# Case Study: A Nanobody Against a DUF4286 Domain-Containing Protein

The target is a DUF4286 domain-containing protein from Bacteroidota.

Target sequence: MIIYNVTIQVDWSIHEDWLQWMNSVHIPETLNTGMFTHHRLVRLLEVEETDGPTYAVQYFTPTVFNYHQFKDNFSGYIRQKEIENWGDKMISFATVMQVVDEV

Starting nanobody, numbered sequentially along the chain: QVQLQESGGGLVQPGGSLRLSCAASGLTFPFYVMSWYRQAPGKERELVATTDTQWGTIQYADSVKGRFTISRDNAKNTVSLQMNSLKPEDTAVYYCNLRALPGLVILSYWGQGTQVTVSS

Computed backbone of the complex, before any changes:
């Protein structure tokens, strides 16, 4: 199991609009690529929030091959839409992880 | 400790060109976003251009599109801003910014700024 984890800081001024857009537009569009089976959206607790809250969205897939297909074929235009909507009020970093153990 | 050093500011005539440079030291992570911001007297700081190492994305403010070009030298951890067709409205202090994810949270680092003055 592979996790495509995206850590996102959003400016307070866009927080509610961004969260609605994440749930109704961005996450469905990412899942509709067919590369991921499901997602989890979490907010980081116990972190500095002066410049805005920090979230992580995690997309799950059974293979690294599906992640590479997403990266090569879909991530570019999805990223472009993020920039067009939010500019520098949203910043994000992706981390690719493999599940090594779970209960 | 990430430190940013800007260079290349100065006085230039309208229509002229300048090249700003920002060198990052103490950088220990492969993915980061480097940006140029500017602040004119009495105005809010605004984004000029940004580039990232993870997605290869480039973004420009509308006011500079077609005139400014951001580029990076990954071997030297340096970002440059080529500024062409400069206007008096481009007069500002230009700041280099770096954002990265060294742990679980995104951190932001700022340079000291470099003055760009466009006047006849």
């Amino acid at each position: 199991m592979i996790i495509y984890n995206v850590t996102i800081q959003v400016d307070w001024s866009i927080h509610e609009d961004w969260l609605q857009w994440m749930n109704s537009v961005h996450i469905p569009e990412t899942l509709n690529t067919g590369m991921f089976t499901h997602h989890r959206l979490v907010r980081l607790l116990e972190v500095e929030e002066t410049d805005g809250p920090t979230y992580a969205v995690q997309y799950f897939t059974p293979t690294v091959f599906n992640y590479h297909q997403f990266k090569d074929n879909f991530s570019g235009y999805i990223r472009q839409k993020e920039i067009e909507n939010w500019g520098d009020k949203m910043i994000s970093f992706a981390t690719v992880m493999q599940v090594v153990d779970e209960v | 400790q990430v430190q940013l050093q800007e260079s290349g500011g100065g006085l230039v005539q309208p229509g002229g060109s300048l090249r700003l440079s920002c060198a990052a030291s103490g950088l220990t992570f492969p993915f980061y976003v480097m940006s140029w911001y500017r602040q004119a007297p009495g105005k809010e700081r605004e984004l000029v251009a940004t580039t990232d190492t993870q997605w290869g994305t480039i973004q420009y403010a509308d006011s500079v599109k077609g005139r400014f070009t951001i580029s990076r030298d990954n071997a030297k951890n340096t970002v440059s801003l080529q500024m062409n067709s400069l206007k008096p409205e481009d007069t500002a202090v230009y700041y280099c910014n770096l954002r990265a994810l060294p742990g679980l949270v995104i951190l932001s680092y700022w340079g000291q700024g470099t003055q760009v003055t466009v006047s006849s």

Nothing here was tested at the bench: the structures, like every effect on binding, are a model's predictions.

## Q to M at position 54

Q54 sits in CDR2 of the nanobody. In the starting design, the first baseline, its side chain hydrogen-bonded to the backbone of A94 on a target strand and also packed against that residue. The replacement was M.

Predicted binding was reduced, and the baseline was kept. M54 packed against the target's F93 and A94, but its side chain made no hydrogen bond. Y37 of the nanobody framework also lost its hydrogen bond to the target's D88. The likely reason is polarity: methionine's nonpolar side chain could not replace the hydrogen bond that glutamine had supplied.

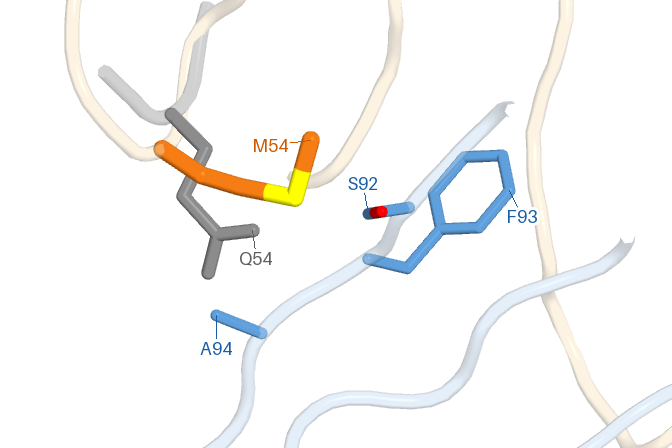
Close-up of Q54M, with the old side chain in gray, the new one in orange and the target's S92, F93 and A94 in blue. Throughout, dashed lines are the polar contacts of just the one model drawn; some don't hold up in repeat predictions, and the text doesn't count them.

## Q to M at position 59

Q59, also in CDR2, packed against I83 on a target helix. M was introduced here as a single replacement.

The change is predicted to be neutral, and the baseline stayed as it was. M59 still packed against I83 and reached the target's loop residue G87 as well. Both side chains are long and flexible enough to cover I83, which may be why the exchange made so little difference.

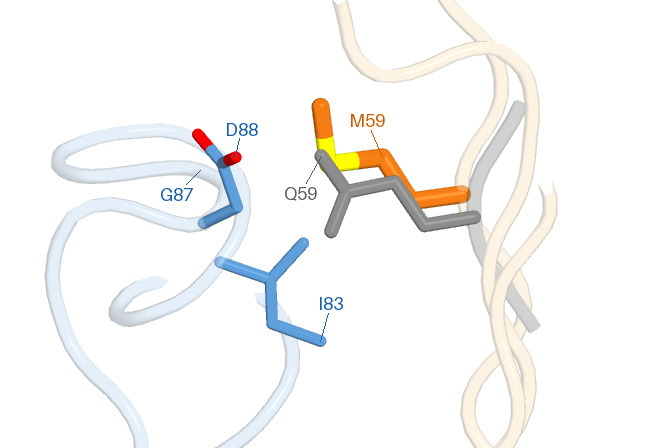
Close-up of Q59M beside the target's I83, G87 and D88.

## F to Q at position 31

F31 lies in CDR1, where it made only marginal contact with the target's F93. The replacement, Q, is polar and has no ring.

This mutant is predicted to be deleterious, and it was not carried forward. Q31 grazed F93 and A94, so the contacts alone do not account for the loss. The missing aromatic ring, next to an aromatic target residue, is a possible cause.

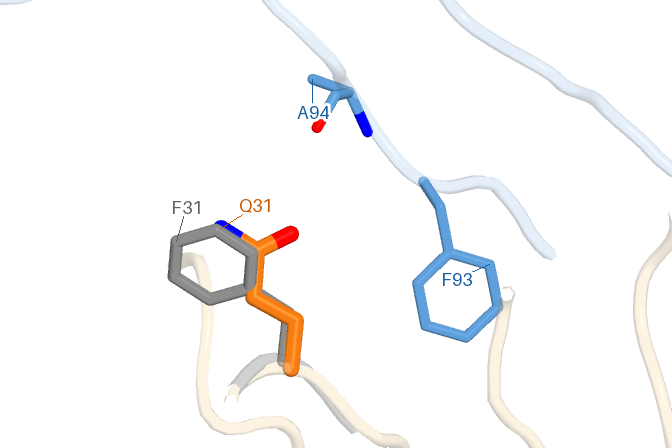
Close-up of F31Q beside the target's F93 and A94.

## L to M at position 101

L101, in CDR3, packed against T7 and F93, which sit on strands of the target. M replaced it.

Predicted affinity was essentially unchanged, and the baseline remained in place. M101 packed against the same two residues. Leucine and methionine are both nonpolar and similar in size, which probably explains the tolerance.

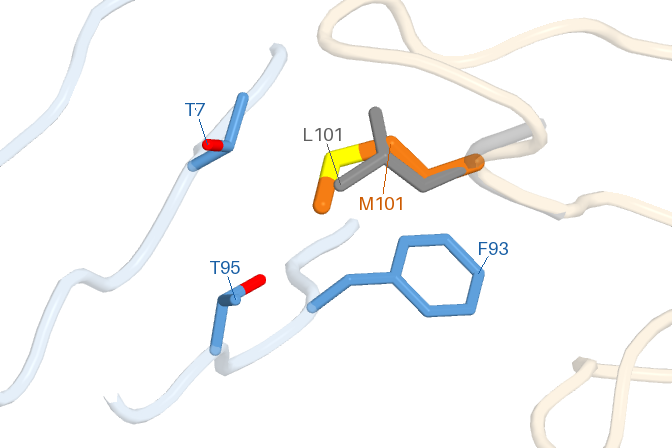
Close-up of L101M beside the target's T7, F93 and T95.

## D to F at position 52

D52 of CDR2 formed a salt bridge with R79 on a target helix. The replacement, F, removed the negative charge and put a large aromatic side chain in its place.

The mutant is predicted to be tolerated, with binding about equal to the baseline, which was retained. F52 gave up the salt bridge but packed against the target's I83. Nearby, F31 now packed against F93, and the side chain of W55 hydrogen-bonded to the backbone of S92. These new contacts may have offset the lost charge pairing.

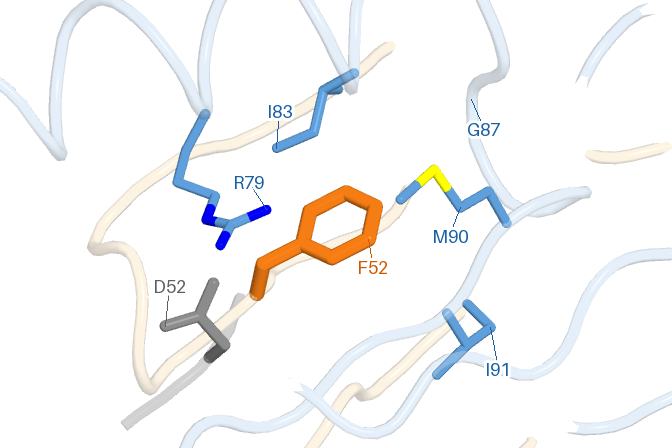
Close-up of D52F beside the target's R79, I83, G87, M90 and I91.

## V to P at position 33 and L to Q at position 101

Two replacements were made together. V33, in CDR1, packed against the target's I91 and F93; L101 packed against T7 and F93.

The pair is predicted to be severely damaging, and the baseline was kept. The model could not place this mutant reliably on the target, so its new contacts cannot be described. Polar glutamine is a poor match for the nonpolar surroundings of L101, but the proline may have contributed as much or more.

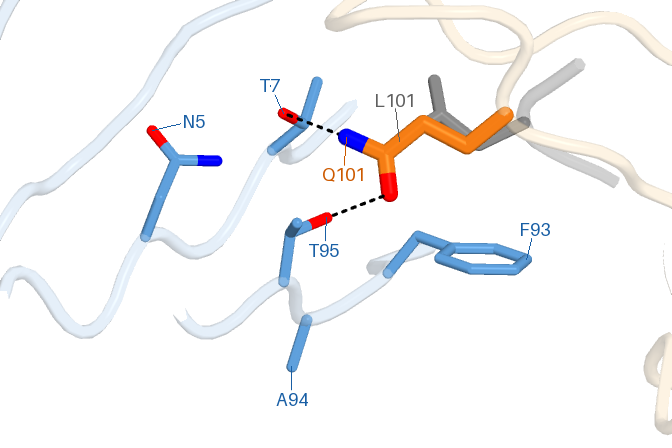
Close-up of L101Q beside the target's N5, T7, F93, A94 and T95.

## V to I at position 33

Here V33, with its packing against I91 and F93, was replaced by I alone.

Predicted binding was improved, and I33 became part of the baseline. I33 packed against F93 but no longer against I91, while F31 gained packing against F93. With one contact lost and another gained, the contacts do not clearly explain the improvement.

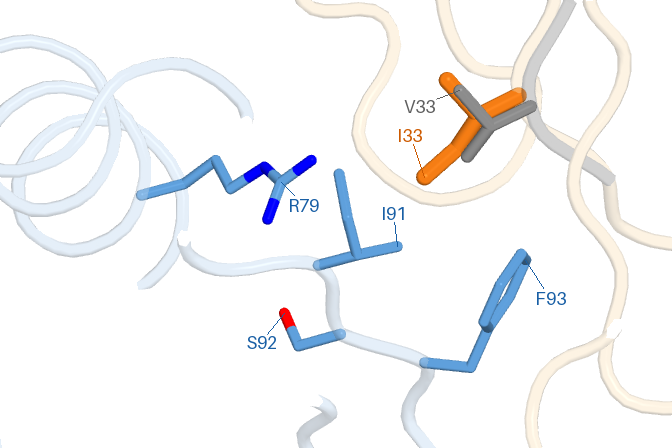
Close-up of V33I beside the target's R79, I91, S92 and F93.

## R to K at position 99 and V to P at position 105

Both positions are in CDR3. In the new baseline, R99 packed against I91 and F93, while V105 packed against V47 in a target loop.

Predicted affinity decreased sharply, and neither replacement was carried forward. K99 kept its packing against I91 but lost F93, and P105 still packed against V47. Elsewhere, F31 lost F93 and I106 lost I8, while Q59 gained G87. Positive charge was preserved at position 99, so charge is unlikely to be the cause; the weakened contact with F93 may be, though the two edits cannot be separated.

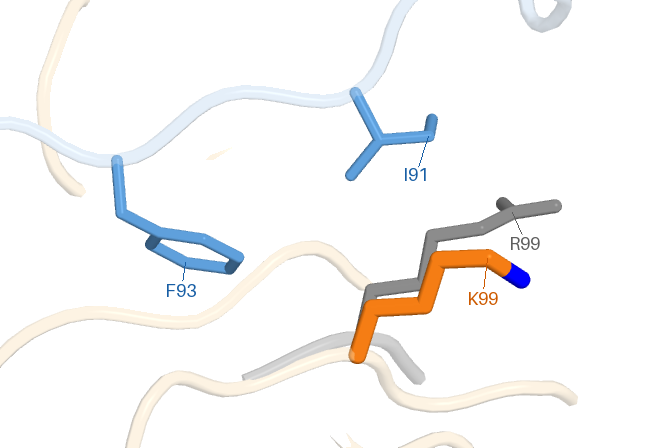
Close-up of R99K beside the target's I91 and F93.

## Y to P at 32, I to V at 33, L to V at 104 and I to F at 106

Four replacements were combined. In the baseline, Y32 grazed F93, I33 packed against F93, L104 lightly touched T7 and L44, and I106 packed against T7, I8, I91 and F93.

The mutant is predicted to be strongly deleterious, leaving the baseline as before. P32 and V33 both packed against F93, and V104 packed against L44. F106, however, contacted only Q9 and F93. The side chain of Q54 now hydrogen-bonded to the backbone of S92 and packed against F93 instead of A94, and both F31 and W55 lost their packing against F93. The reduced nonpolar contact at position 106 may have mattered, but no single edit can be blamed.

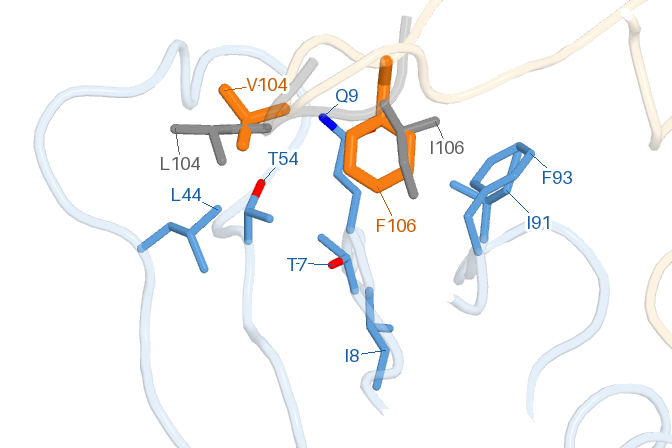
Close-up of L104V and I106F beside the target's T7, I8, Q9, L44, T54, I91 and F93.

## F to L at position 31 and D to N at position 52

In this double mutant, the baseline's F31 packed against F93 and D52 held its salt bridge with R79.

The combination is predicted to be highly damaging, and it was set aside. L31 still packed against F93, whereas N52 made no steady contact with the target, and W55 lost its packing against F93. Asparagine is uncharged and cannot form the salt bridge, a plausible contributor. Unlike F52, it gained no packing in return. The share owed to position 31 remains unknown.

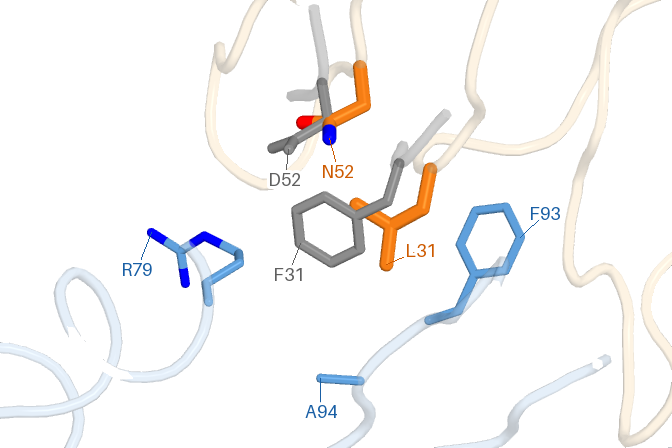
Close-up of F31L and D52N beside the target's R79, F93 and A94.

## F to H at position 31 and P to V at position 102

F31 again packed against F93 at the outset. P102, in CDR3, had no steady target contact.

Predicted affinity increased, and both replacements joined the baseline. H31 made only slight contact with F93, and V102, like the proline before it, did not steadily touch the target. The contacts therefore do not explain the gain, and it cannot be assigned to either edit.

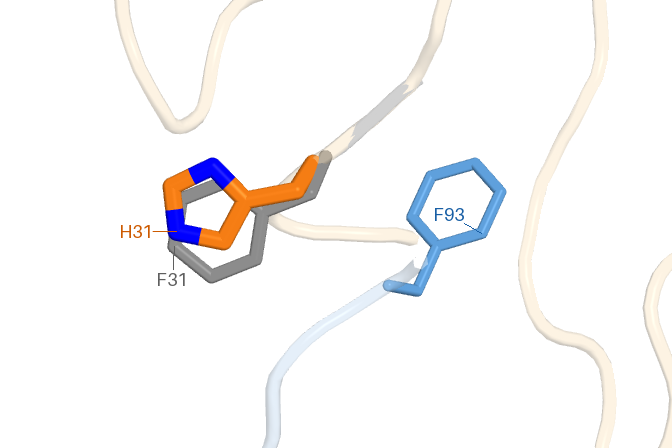
Close-up of F31H beside the target's F93.

## D to K at position 52

In this single mutant, K took the place of D52, the nanobody's salt-bridge partner for R79.

Predicted binding was greatly reduced, and D52 was retained. K52 had no steady target contact. Y37 lost its hydrogen bond to D88, Q54 its packing against A94, and W55 its packing against S92; the only gain was a hydrogen bond from the backbone of L104 to T7. The likely reason is charge: lysine and R79 are both positive, so attraction gave way to repulsion.

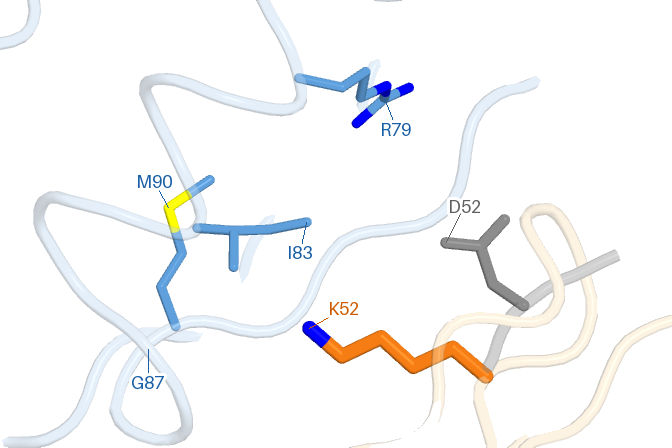
Close-up of D52K beside the target's R79, I83, G87 and M90.

## H to F at 31, T to I at 57, L to V at 104 and I to S at 106

Before these four replacements, H31 made slight contact with F93, T57 packed against I83, L104 lightly touched T7 and L44, and I106 packed against T7, I8, I91 and F93.

The mutant is predicted to be severely deleterious, and the baseline did not change. No trustworthy placement on the target emerged, so there are no new contacts to compare. Serine is small and polar where isoleucine had made broad nonpolar contact, which may have contributed, but the effect was not isolated.

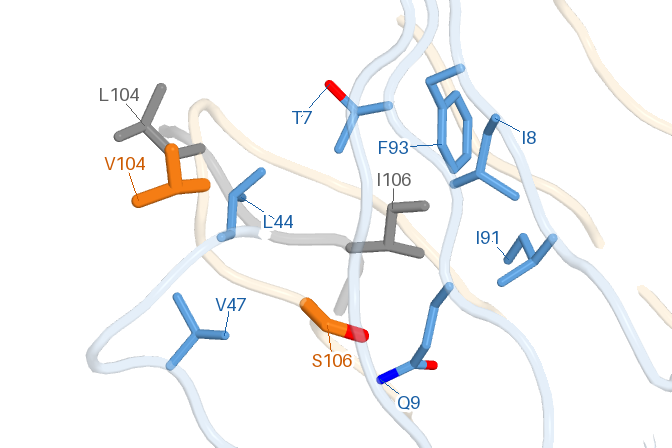
Close-up of L104V and I106S beside the target's T7, I8, Q9, L44, V47, I91 and F93.

## H to I at 31, Y to I at 32, R to E at 99 and I to M at 106

H31 and Y32 each made slight contact with F93 in the baseline. R99 packed against I91 and F93, and I106 against T7, I8, I91 and F93.

This set, too, is predicted to be highly damaging, and it was dropped. The model again gave no dependable placement. Reversing the charge at position 99 is one possible cause, but three other changes accompanied it.

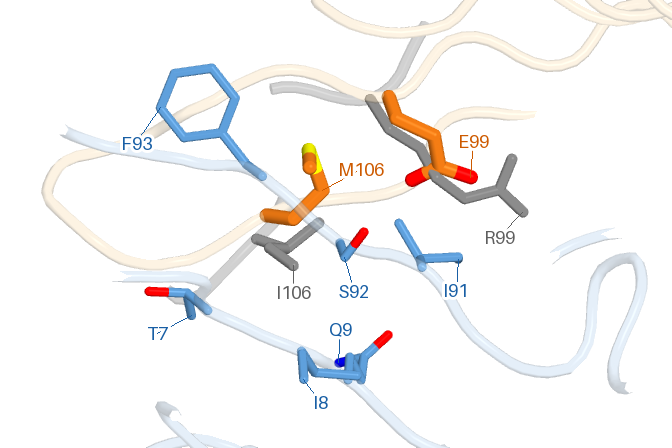
Close-up of R99E and I106M beside the target's T7, I8, Q9, I91, S92 and F93.

## Q to F at position 54

Q54 still hydrogen-bonded through its side chain to the backbone of A94 and packed against A94. This time the single replacement was F.

The mutant is predicted to be damaging, and Q54 stayed in the baseline. F54 packed against F93 and A94 but lost the hydrogen bond. I33 gained packing against I91. W55 gained hydrogen bonds to S92 and to its backbone, but lost its packing against S92 and F93. As with M54, added nonpolar contact apparently did not make up for the missing polar one.

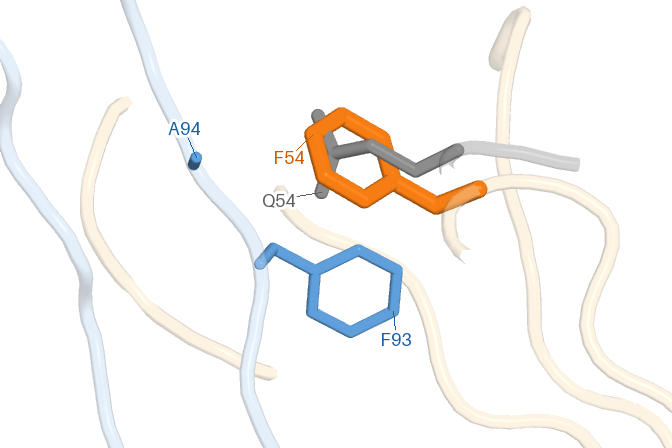
Close-up of Q54F beside the target's F93 and A94.

## F to A at 29, P to K at 30, I to A at 33 and T to N at 53

Of these four residues, only I33 had steady target contact, packing against F93. F29 and P30 lie in CDR1, and T53 in CDR2.

The combination is predicted to be beneficial, and all four replacements entered the baseline. A33 only grazed I91 and F93, and the other three new residues made no steady target contact. Around them, Q54 gained packing against F93, the side chain of W55 a hydrogen bond to the backbone of S92, and T57 a hydrogen bond to R79. Y37 lost its hydrogen bond to D88, W55 its packing against S92, and L101 its packing against T7. The new hydrogen bonds may have helped, but which edit brought the gain is unknown.

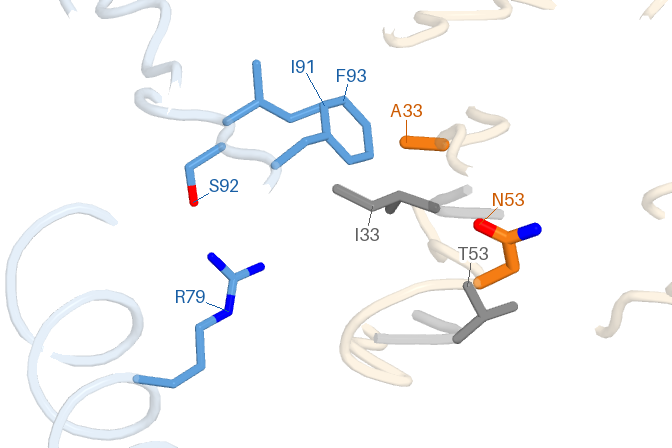
Close-up of I33A and T53N beside the target's R79, I91, S92 and F93.

## A to Y at 33, D to L at 52, R to Q at 99 and L to I at 101

In the updated baseline, A33 grazed I91 and F93, D52 formed the salt bridge with R79, R99 packed against I91, and L101 packed against F93.

Predicted affinity fell steeply, and the baseline stood. Y33 gained hydrogen bonds to R79 and to the backbone of S92, and packed against I91 and F93. Q99 and I101 kept their predecessors' packing, but L52 barely met R79. W55 lost its hydrogen bond to the backbone of S92, and T57 its bond to R79. Loss of the charge pairing at position 52 is a likely contributor, though not an isolated one.

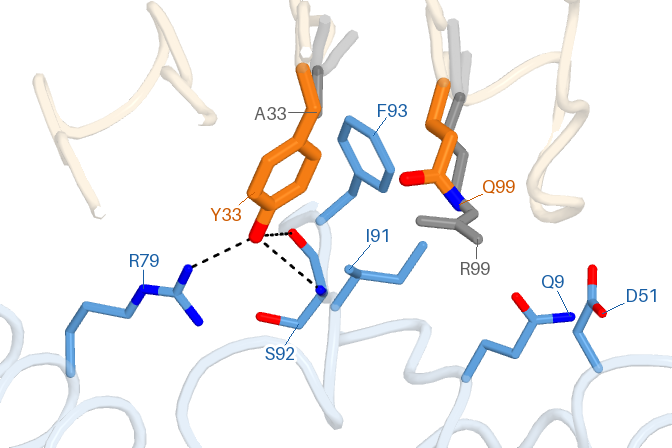
Close-up of A33Y and R99Q beside the target's Q9, D51, R79, I91, S92 and F93.

## The best design

The best design was the mutant that brought in A29, K30, A33 and N53 on top of H31 and V102. Its predicted affinity is far higher than that of the starting nanobody.

Final nanobody sequence: QVQLQESGGGLVQPGGSLRLSCAASGLTAKHYAMSWYRQAPGKERELVATTDNQWGTIQYADSVKGRFTISRDNAKNTVSLQMNSLKPEDTAVYYCNLRALVGLVILSYWGQGTQVTVSS

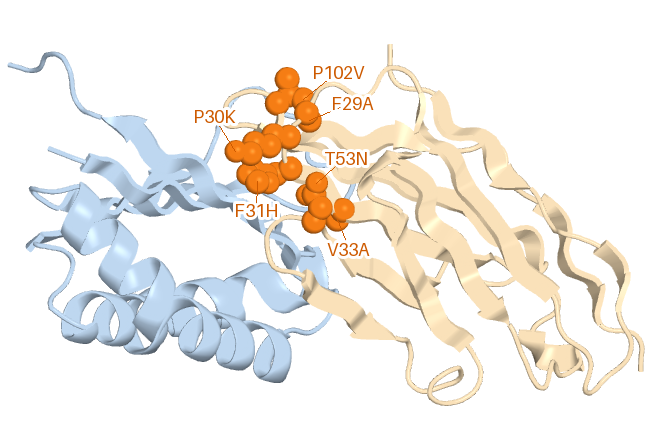
The whole final complex, with the target in pale blue, the nanobody in pale orange and the side chains that differ from the start as orange spheres.

## What this target wants from a binder

The predictions favor a binder that covers the target's strand from I91 to A94, with F93 at its center, and also engages R79 on the neighboring helix.

Position 54 needs a side chain that can hydrogen-bond to the backbone of A94. Q did so, while M and F, each tested alone, reduced predicted binding.

Position 52 is best kept acidic, facing R79. K was strongly unfavorable by itself, and N and L appeared only in failing combinations. F was tolerated in the starting design, so the negative charge is favored but not strictly required.

Position 33 has no simple size rule. I improved on V when tested alone, and A arrived with a later gain shared among four edits. P and Y occurred only in combinations that fared much worse. At position 31, Q was unfavorable alone, while H came in with a gain shared with V102; an aromatic ring may suit the site, but this is not settled.

Position 101 accepts L or M against F93, and position 59 accepts Q or M against I83. R99 and I106 also pack against the central strand. Every replacement tried at either one belonged to a failing combination, so keeping both is the cautious choice.

Above all, the predictions advise against a positive charge facing R79, against giving up the hydrogen bond at position 54 for nonpolar bulk, and against replacing several contact residues at once.